Substitutions in a nanobody against Dmd

The surface of Dmd covered by this nanobody comprised a helix near the N-terminus, a loop containing cysteines, and a patch of aromatic and aliphatic side chains on nearby strands. All structures and outcomes described here were computed predictions, and none came from an experiment.

Dmd sequence: MKTKKEIKEQRKELKDSATSVSLVKKGDKRIASPSRICSLCGQQLSGMNYTKGKALSKVNHFHLQYSKYIYFDICADINNCYKNLRKRGEMD

Starting nanobody: QLQLVESGGGLVQAGGSMRLSCAASGTISDDLMGWHRQAPGKQRELVAKILGDEPGYDDSVKGRFTISRDNTKNTVYLQMNSLKVEDTAVYYCAAIEFLRFPSTYWGQGTQVTVSS

Predicted structure:
Amino acid sequence: MKTKKEIKEQRKELKDSATSVSLVKKGDKRIASPSRICSLCGQQLSGMNYTKGKALSKVNHFHLQYSKYIYFDICADINNCYKNLRKRGEMD
Amino acid sequence: QLQLVESGGGLVQAGGSMRLSCAASGTISDDLMGWHRQAPGKQRELVAKILGDEPGYDDSVKGRFTISRDNTKNTVYLQMNSLKVEDTAVYYCAAIEFLRFPSTYWGQGTQVTVSS
Repeated sequence: MKTKKEIKEQRKELKDSATSVSLVKKGDKRIASPSRICSLCGQQLSGMNYTKGKALSKVNHFHLQYSKYIYFDICADINNCYKNLRKRGEMD
Repeated sequence: QLQLVESGGGLVQAGGSMRLSCAASGTISDDLMGWHRQAPGKQRELVAKILGDEPGYDDSVKGRFTISRDNTKNTVYLQMNSLKVEDTAVYYCAAIEFLRFPSTYWGQGTQVTVSS
């Protein structure tokens, strides 16, 4: 069972340790993957834009790059993480 | 659960050098390893990180500090040269395991004090 403080600290560590941090807004079509998931709460962050044949951002998120092939994504709004974790019984 | 233990801190004169060590209780070869520091009244900040053989540094220490790892000893090092009074802080070793849901681990910290 995680606390808000623990989630805040983990978000800060993930962002601070990233080589680059990008804010990706909902609706952005310039993303590489239709299968992005928030690494903290499991929120689906992207999907396929079949009209354009490219991935589409569905939720505002940070894209955290650590190397050419290693990244995490997290919800931009931490309250979304809190809500989702509570629904799953993983947070008080 | 991975455990991290820092050592090597102490008192050093400005302009001097010091090497910190971080011993891990298990394999760290696939983890992002980092050194963070926290001065009194300030937020903890990343100083250096290493993933594989690729290091990264905060601008305030670039050219002065070197992070390295020895995966056979499960140990990460921070070589600190040309130390300044502003480098005075508690230094923490940290690890991020790259899982679908990442795990983060912290050591207890080691004090570095740089005197003028």

Numbering is sequential along each chain, with no antibody scheme applied. At the start, the nanobody's CDRs reached all three parts of the site, while its framework lay along the helix, meeting target K12, E13 and D16. Each mutant was compared with the best design up to that point, called the parent sequence.

The first mutant, F98V, replaced a CDR3 phenylalanine that rested against target Y66, I70 and F72. Predicted affinity fell. Valine still touched I70 and F72 but lost Y66, probably because it was too short to span the hydrophobic patch.

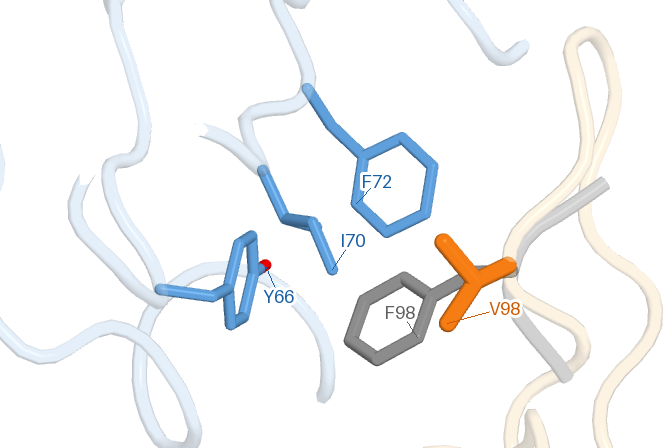
F98V beside target Y66, I70 and F72, with the old side chain in gray, the new one in orange and target residues in blue. In every panel, a dashed line is a polar contact in that particular model; the text follows the consensus of the predictions, so the two can differ.

F98Y+R100L+F101V changed the same phenylalanine, an arginine that grazed target I37 and S39, and a ring lying on target S39 and G42. This mutant was predicted to bind much more weakly. It could not be placed reliably on Dmd, and the damage could not be assigned to any one substitution.

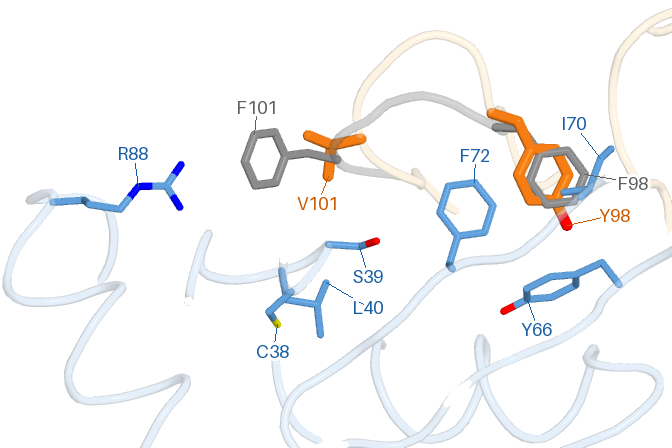
F98Y and F101V with target residues including S39, Y66, I70 and F72.

In CDR2, K49Y exchanged a lysine that hydrogen-bonded to target T19 and to the backbone of S17 and A18. The predicted effect was strongly negative, and the binding geometry became uncertain. A rigid tyrosine presumably could not stand in for a flexible amine serving several acceptors at the end of the helix.

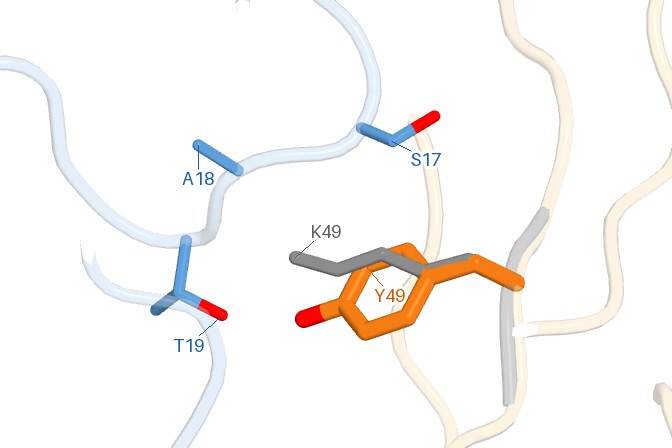
K49Y overlaid on the parent's pose, near target S17, A18 and T19.

I96K put a charge in place of the CDR3 isoleucine that packed against target E13 and L14. Predicted affinity fell sharply, and no dependable complex emerged. Although lysine can pair with glutamate, the cost of burying its charge beside L14 may have outweighed any attraction to E13.

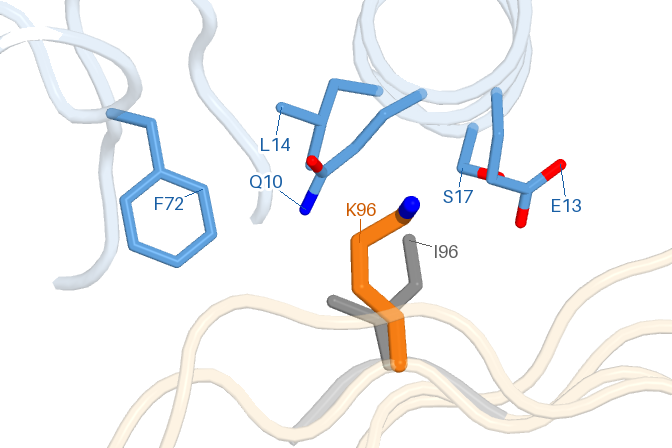
I96K superimposed on the parent's pose, with target Q10, E13, L14, S17 and F72.

F98R brought arginine to the position facing target Y66, I70 and F72. It was predicted to diminish binding greatly, leaving the new contacts unresolved. Arginine can stack on aromatic rings, but its charge was probably a poor match for this nonpolar patch.

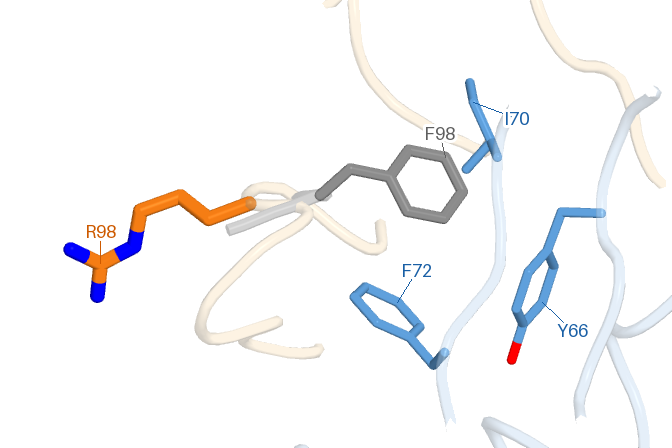
F98R laid onto the parent's pose, beside target Y66, I70 and F72.

P102V replaced a CDR3 proline that sat against target L14, S39 and F72 and hydrogen-bonded through its backbone to Q10. Predicted affinity rose, and this mutant became the parent sequence. Valine kept the packing, added target L40 and formed a backbone-to-backbone hydrogen bond with S39, while nanobody T104 took over bonding to Q10. Valine has the backbone NH that proline lacks, which plausibly helped it engage the loop.

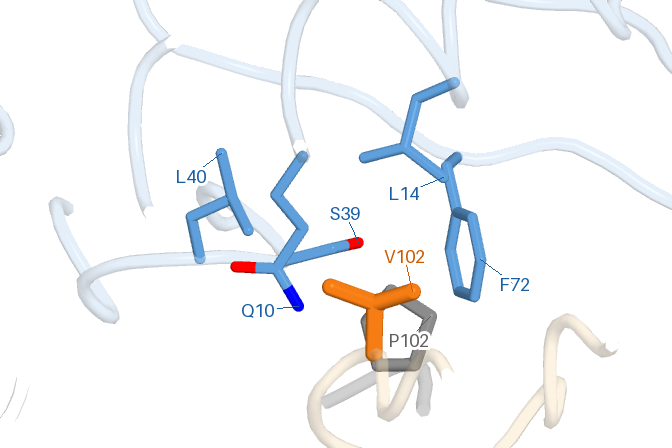
P102V among target Q10, L14, S39, L40 and F72.

T104Q lengthened that CDR3 threonine, which now bonded to target Q10 and leaned on both Q10 and E13. The mutant was predicted to bind more weakly. Glutamine touched target Q10 and L14 but gave up the hydrogen bond and the E13 contact, suggesting that its polar end overshot.

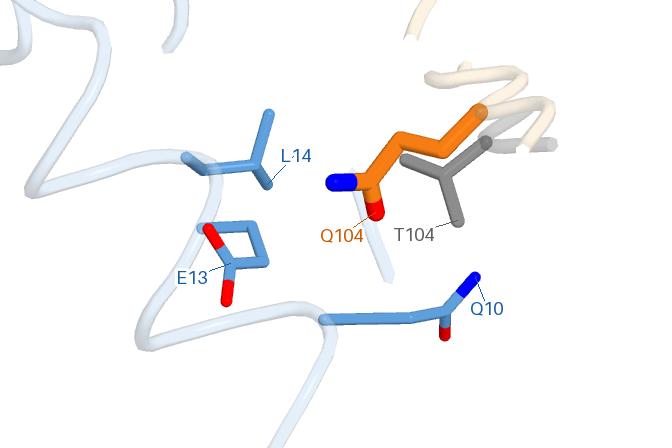
T104Q next to target Q10, E13 and L14.

F98L set an aliphatic side chain where the ring had met target Y66, I70 and F72. Predicted affinity fell steeply, with no trustworthy placement of the nanobody. Hydrophobicity alone was apparently insufficient, though the contacts did not explain why leucine cost more than valine had in the earlier parent.

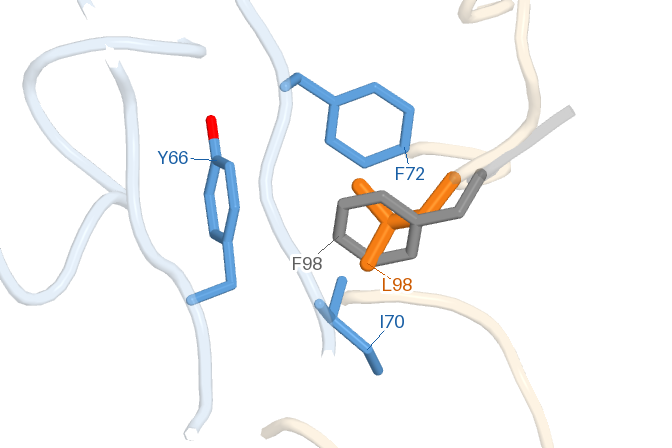
F98L facing target Y66, I70 and F72.

L51V+F98I+F101Y altered the CDR2 leucine on target Y66 and I70, the ring sharing that patch, and a phenylalanine then touching target S39, G42 and R88. Together they were predicted to diminish binding severely. The pose was uncertain; thinner coverage of the strands was a possible cause, but the substitutions were not separated.

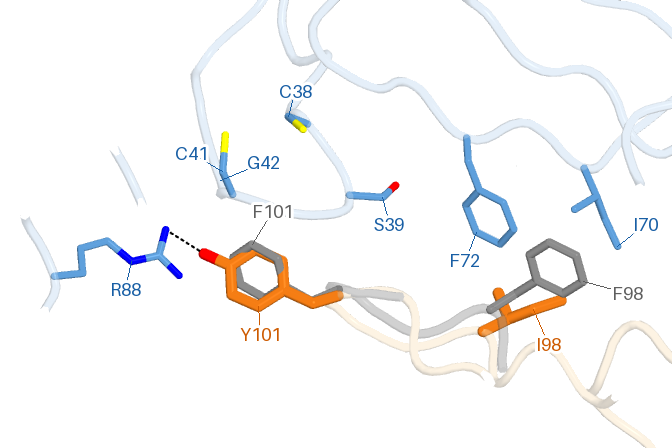
F101Y and F98I with target residues including S39, G42, I70, F72 and R88.

L32M+V102M+S103T changed the CDR1 leucine against target S17 and Y66, the valine lodged among target L14, S39, L40 and F72, and a serine that skimmed target Q10. The predicted effect was negative and large, and no convincing pose was found. Methionine may have crowded the valine's niche, although either other substitution could have contributed.

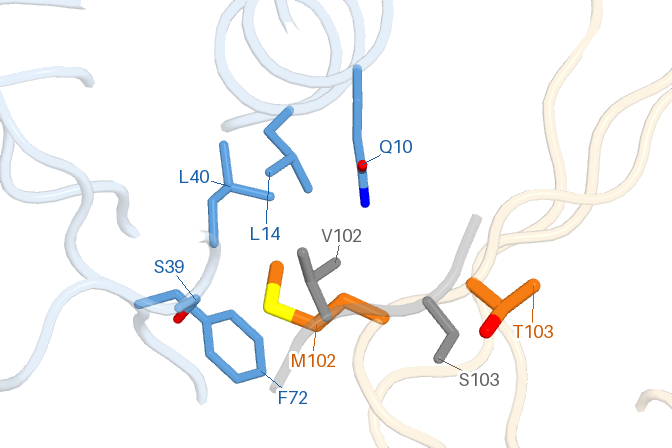
V102M and S103T near target Q10, L14, S39, L40 and F72.

T104N placed a short amide where threonine bonded to target Q10 and touched E13. Predicted affinity fell. Yet asparagine packed against both residues and hydrogen-bonded to each, so the contacts did not account for the loss.

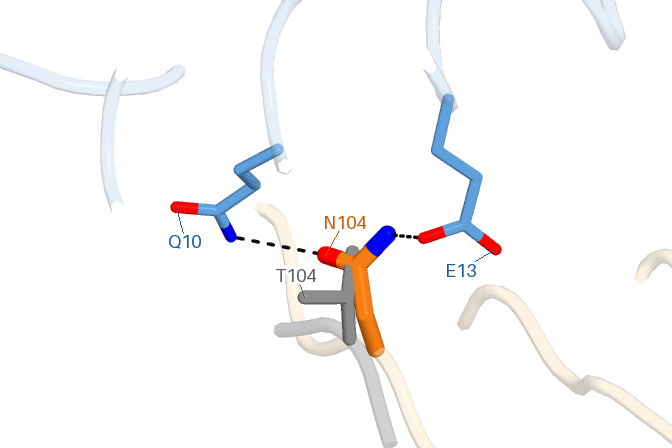
T104N alongside target Q10 and E13.

L99T swapped a CDR3 leucine that only brushed target F72 for a smaller, polar residue. The substitution was predicted to boost binding and joined P102V in the parent sequence. Threonine made equally little contact with F72, leaving no evident explanation at the interface.

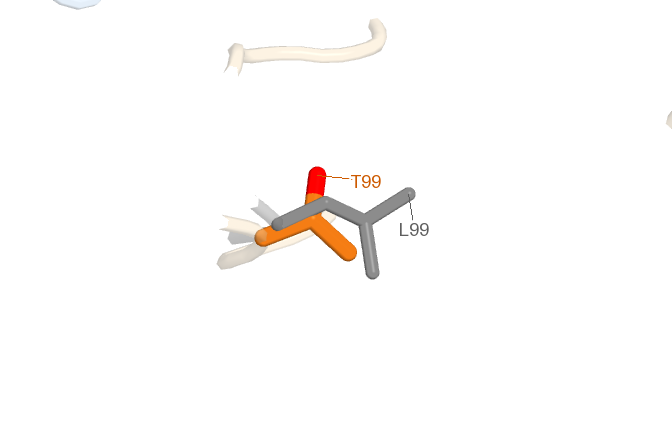
L99T, with no target residue close enough to be drawn.

E97L+F101L+S103K replaced a glutamate at the fringe of target F72, a phenylalanine by then resting only on target G42, and a serine without a steady partner. The mutant was predicted to bind more tightly, and all three substitutions were carried forward. Nanobody L101 packed against target S39, while L97 stayed peripheral and K103 found no lasting contact. A better fit to the loop or the more positive charge might have helped, but neither was isolated.

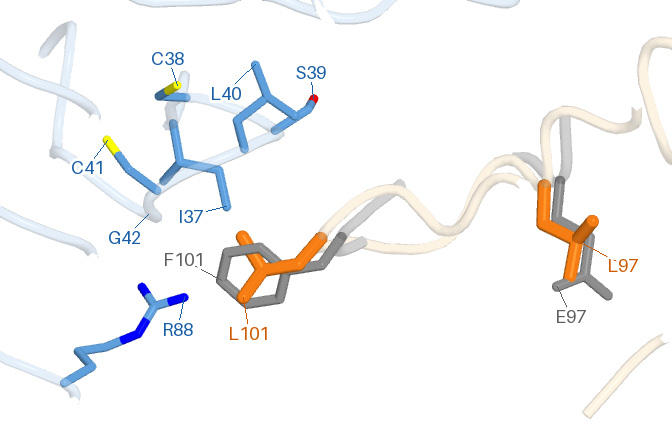
F101L and E97L with target I37 through G42 and R88.

F98H tried a different ring against target Y66, I70 and F72. Predicted affinity fell a long way, and the complex could not be modelled with confidence. Histidine is aromatic, but was probably too small and polar to replace phenylalanine here.

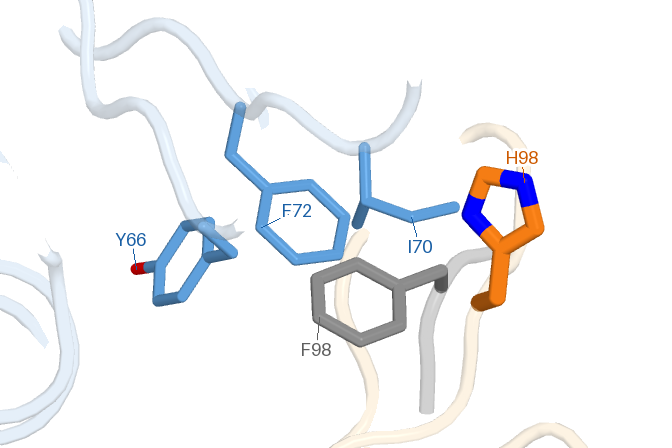
F98H beside target Y66, I70 and F72.

L32H+L51S+R100N changed the two leucines that between them covered target S17, Y66 and I70, along with an arginine now lying on target I37. This mutant was predicted to bind far more weakly and had no well-defined pose. Loss of nonpolar cover around Y66 was a reasonable explanation, though R100N might also have mattered.

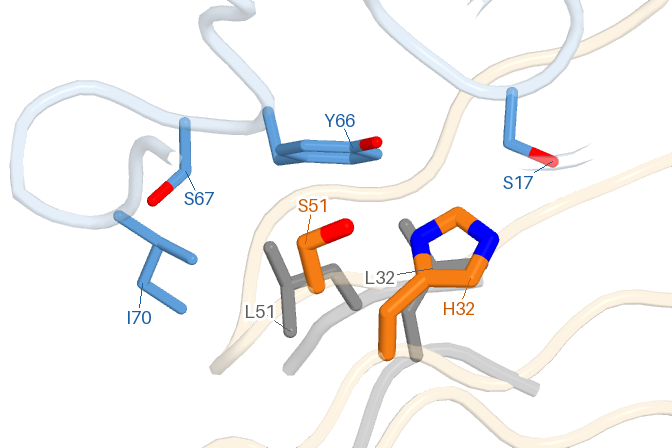
L32H and L51S near target S17, Y66, S67 and I70.

L97E+L101F+V102P restored starting residues in place of the leucine near target F72, the leucine on target S39, and the valine that touched target L40 and bonded to the S39 backbone. The predicted effect was strongly negative. Glutamate had no stable contact, and phenylalanine lay on S39 and G42. Proline regained its bond to target Q10 but lost L40 and the S39 backbone bond, and nanobody L51 slipped off target I70. This agreed with the earlier gain from P102V, although proline need not have caused the whole loss.

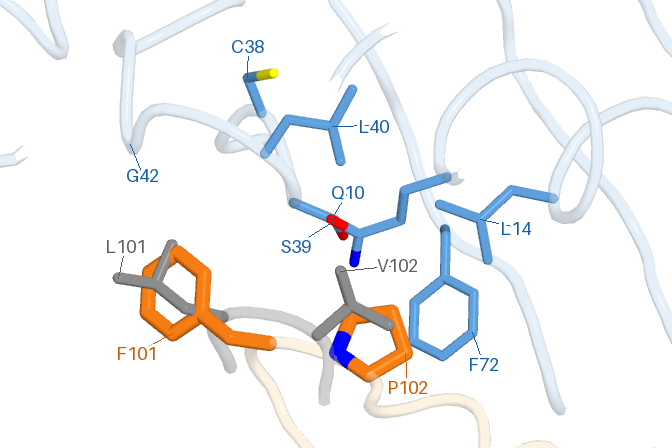
V102P and L101F with target residues including Q10, L14, S39, L40, G42 and F72.

The best design overall was therefore E97L+L99T+F101L+V102 in CDR3 together with S103K, the valine having come from P102V. It was predicted to bind much more tightly than the starting nanobody, with a confidently modelled interface.

Final nanobody: QLQLVESGGGLVQAGGSMRLSCAASGTISDDLMGWHRQAPGKQRELVAKILGDEPGYDDSVKGRFTISRDNTKNTVYLQMNSLKVEDTAVYYCAAILFTRLVKTYWGQGTQVTVSS

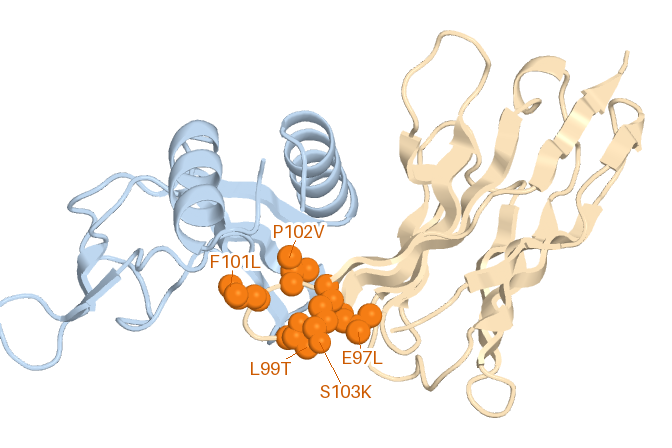
The whole final complex, with Dmd in pale blue, the nanobody in pale orange and side chains that differ from the start as orange spheres.

On the Dmd strands, the predictions favored a binder with phenylalanine at 98 spanning target Y66, I70 and F72, accompanied by leucines at 32 and 51, which were varied only in combinations. Along the helix they favored a nonpolar isoleucine at binder position 96, a hydrogen-bonding lysine at 49 and a compact threonine at 104. At the loop they favored valine at 102, which reached target L40 and paired with the S39 backbone. Threonine at 99 also helped, as did the binder's L97, L101 and K103 as a group. The changes to avoid, by these predictions, were smaller, aliphatic or charged residues at 98, lysine at 96, tyrosine at 49, amides at 104 and proline at 102.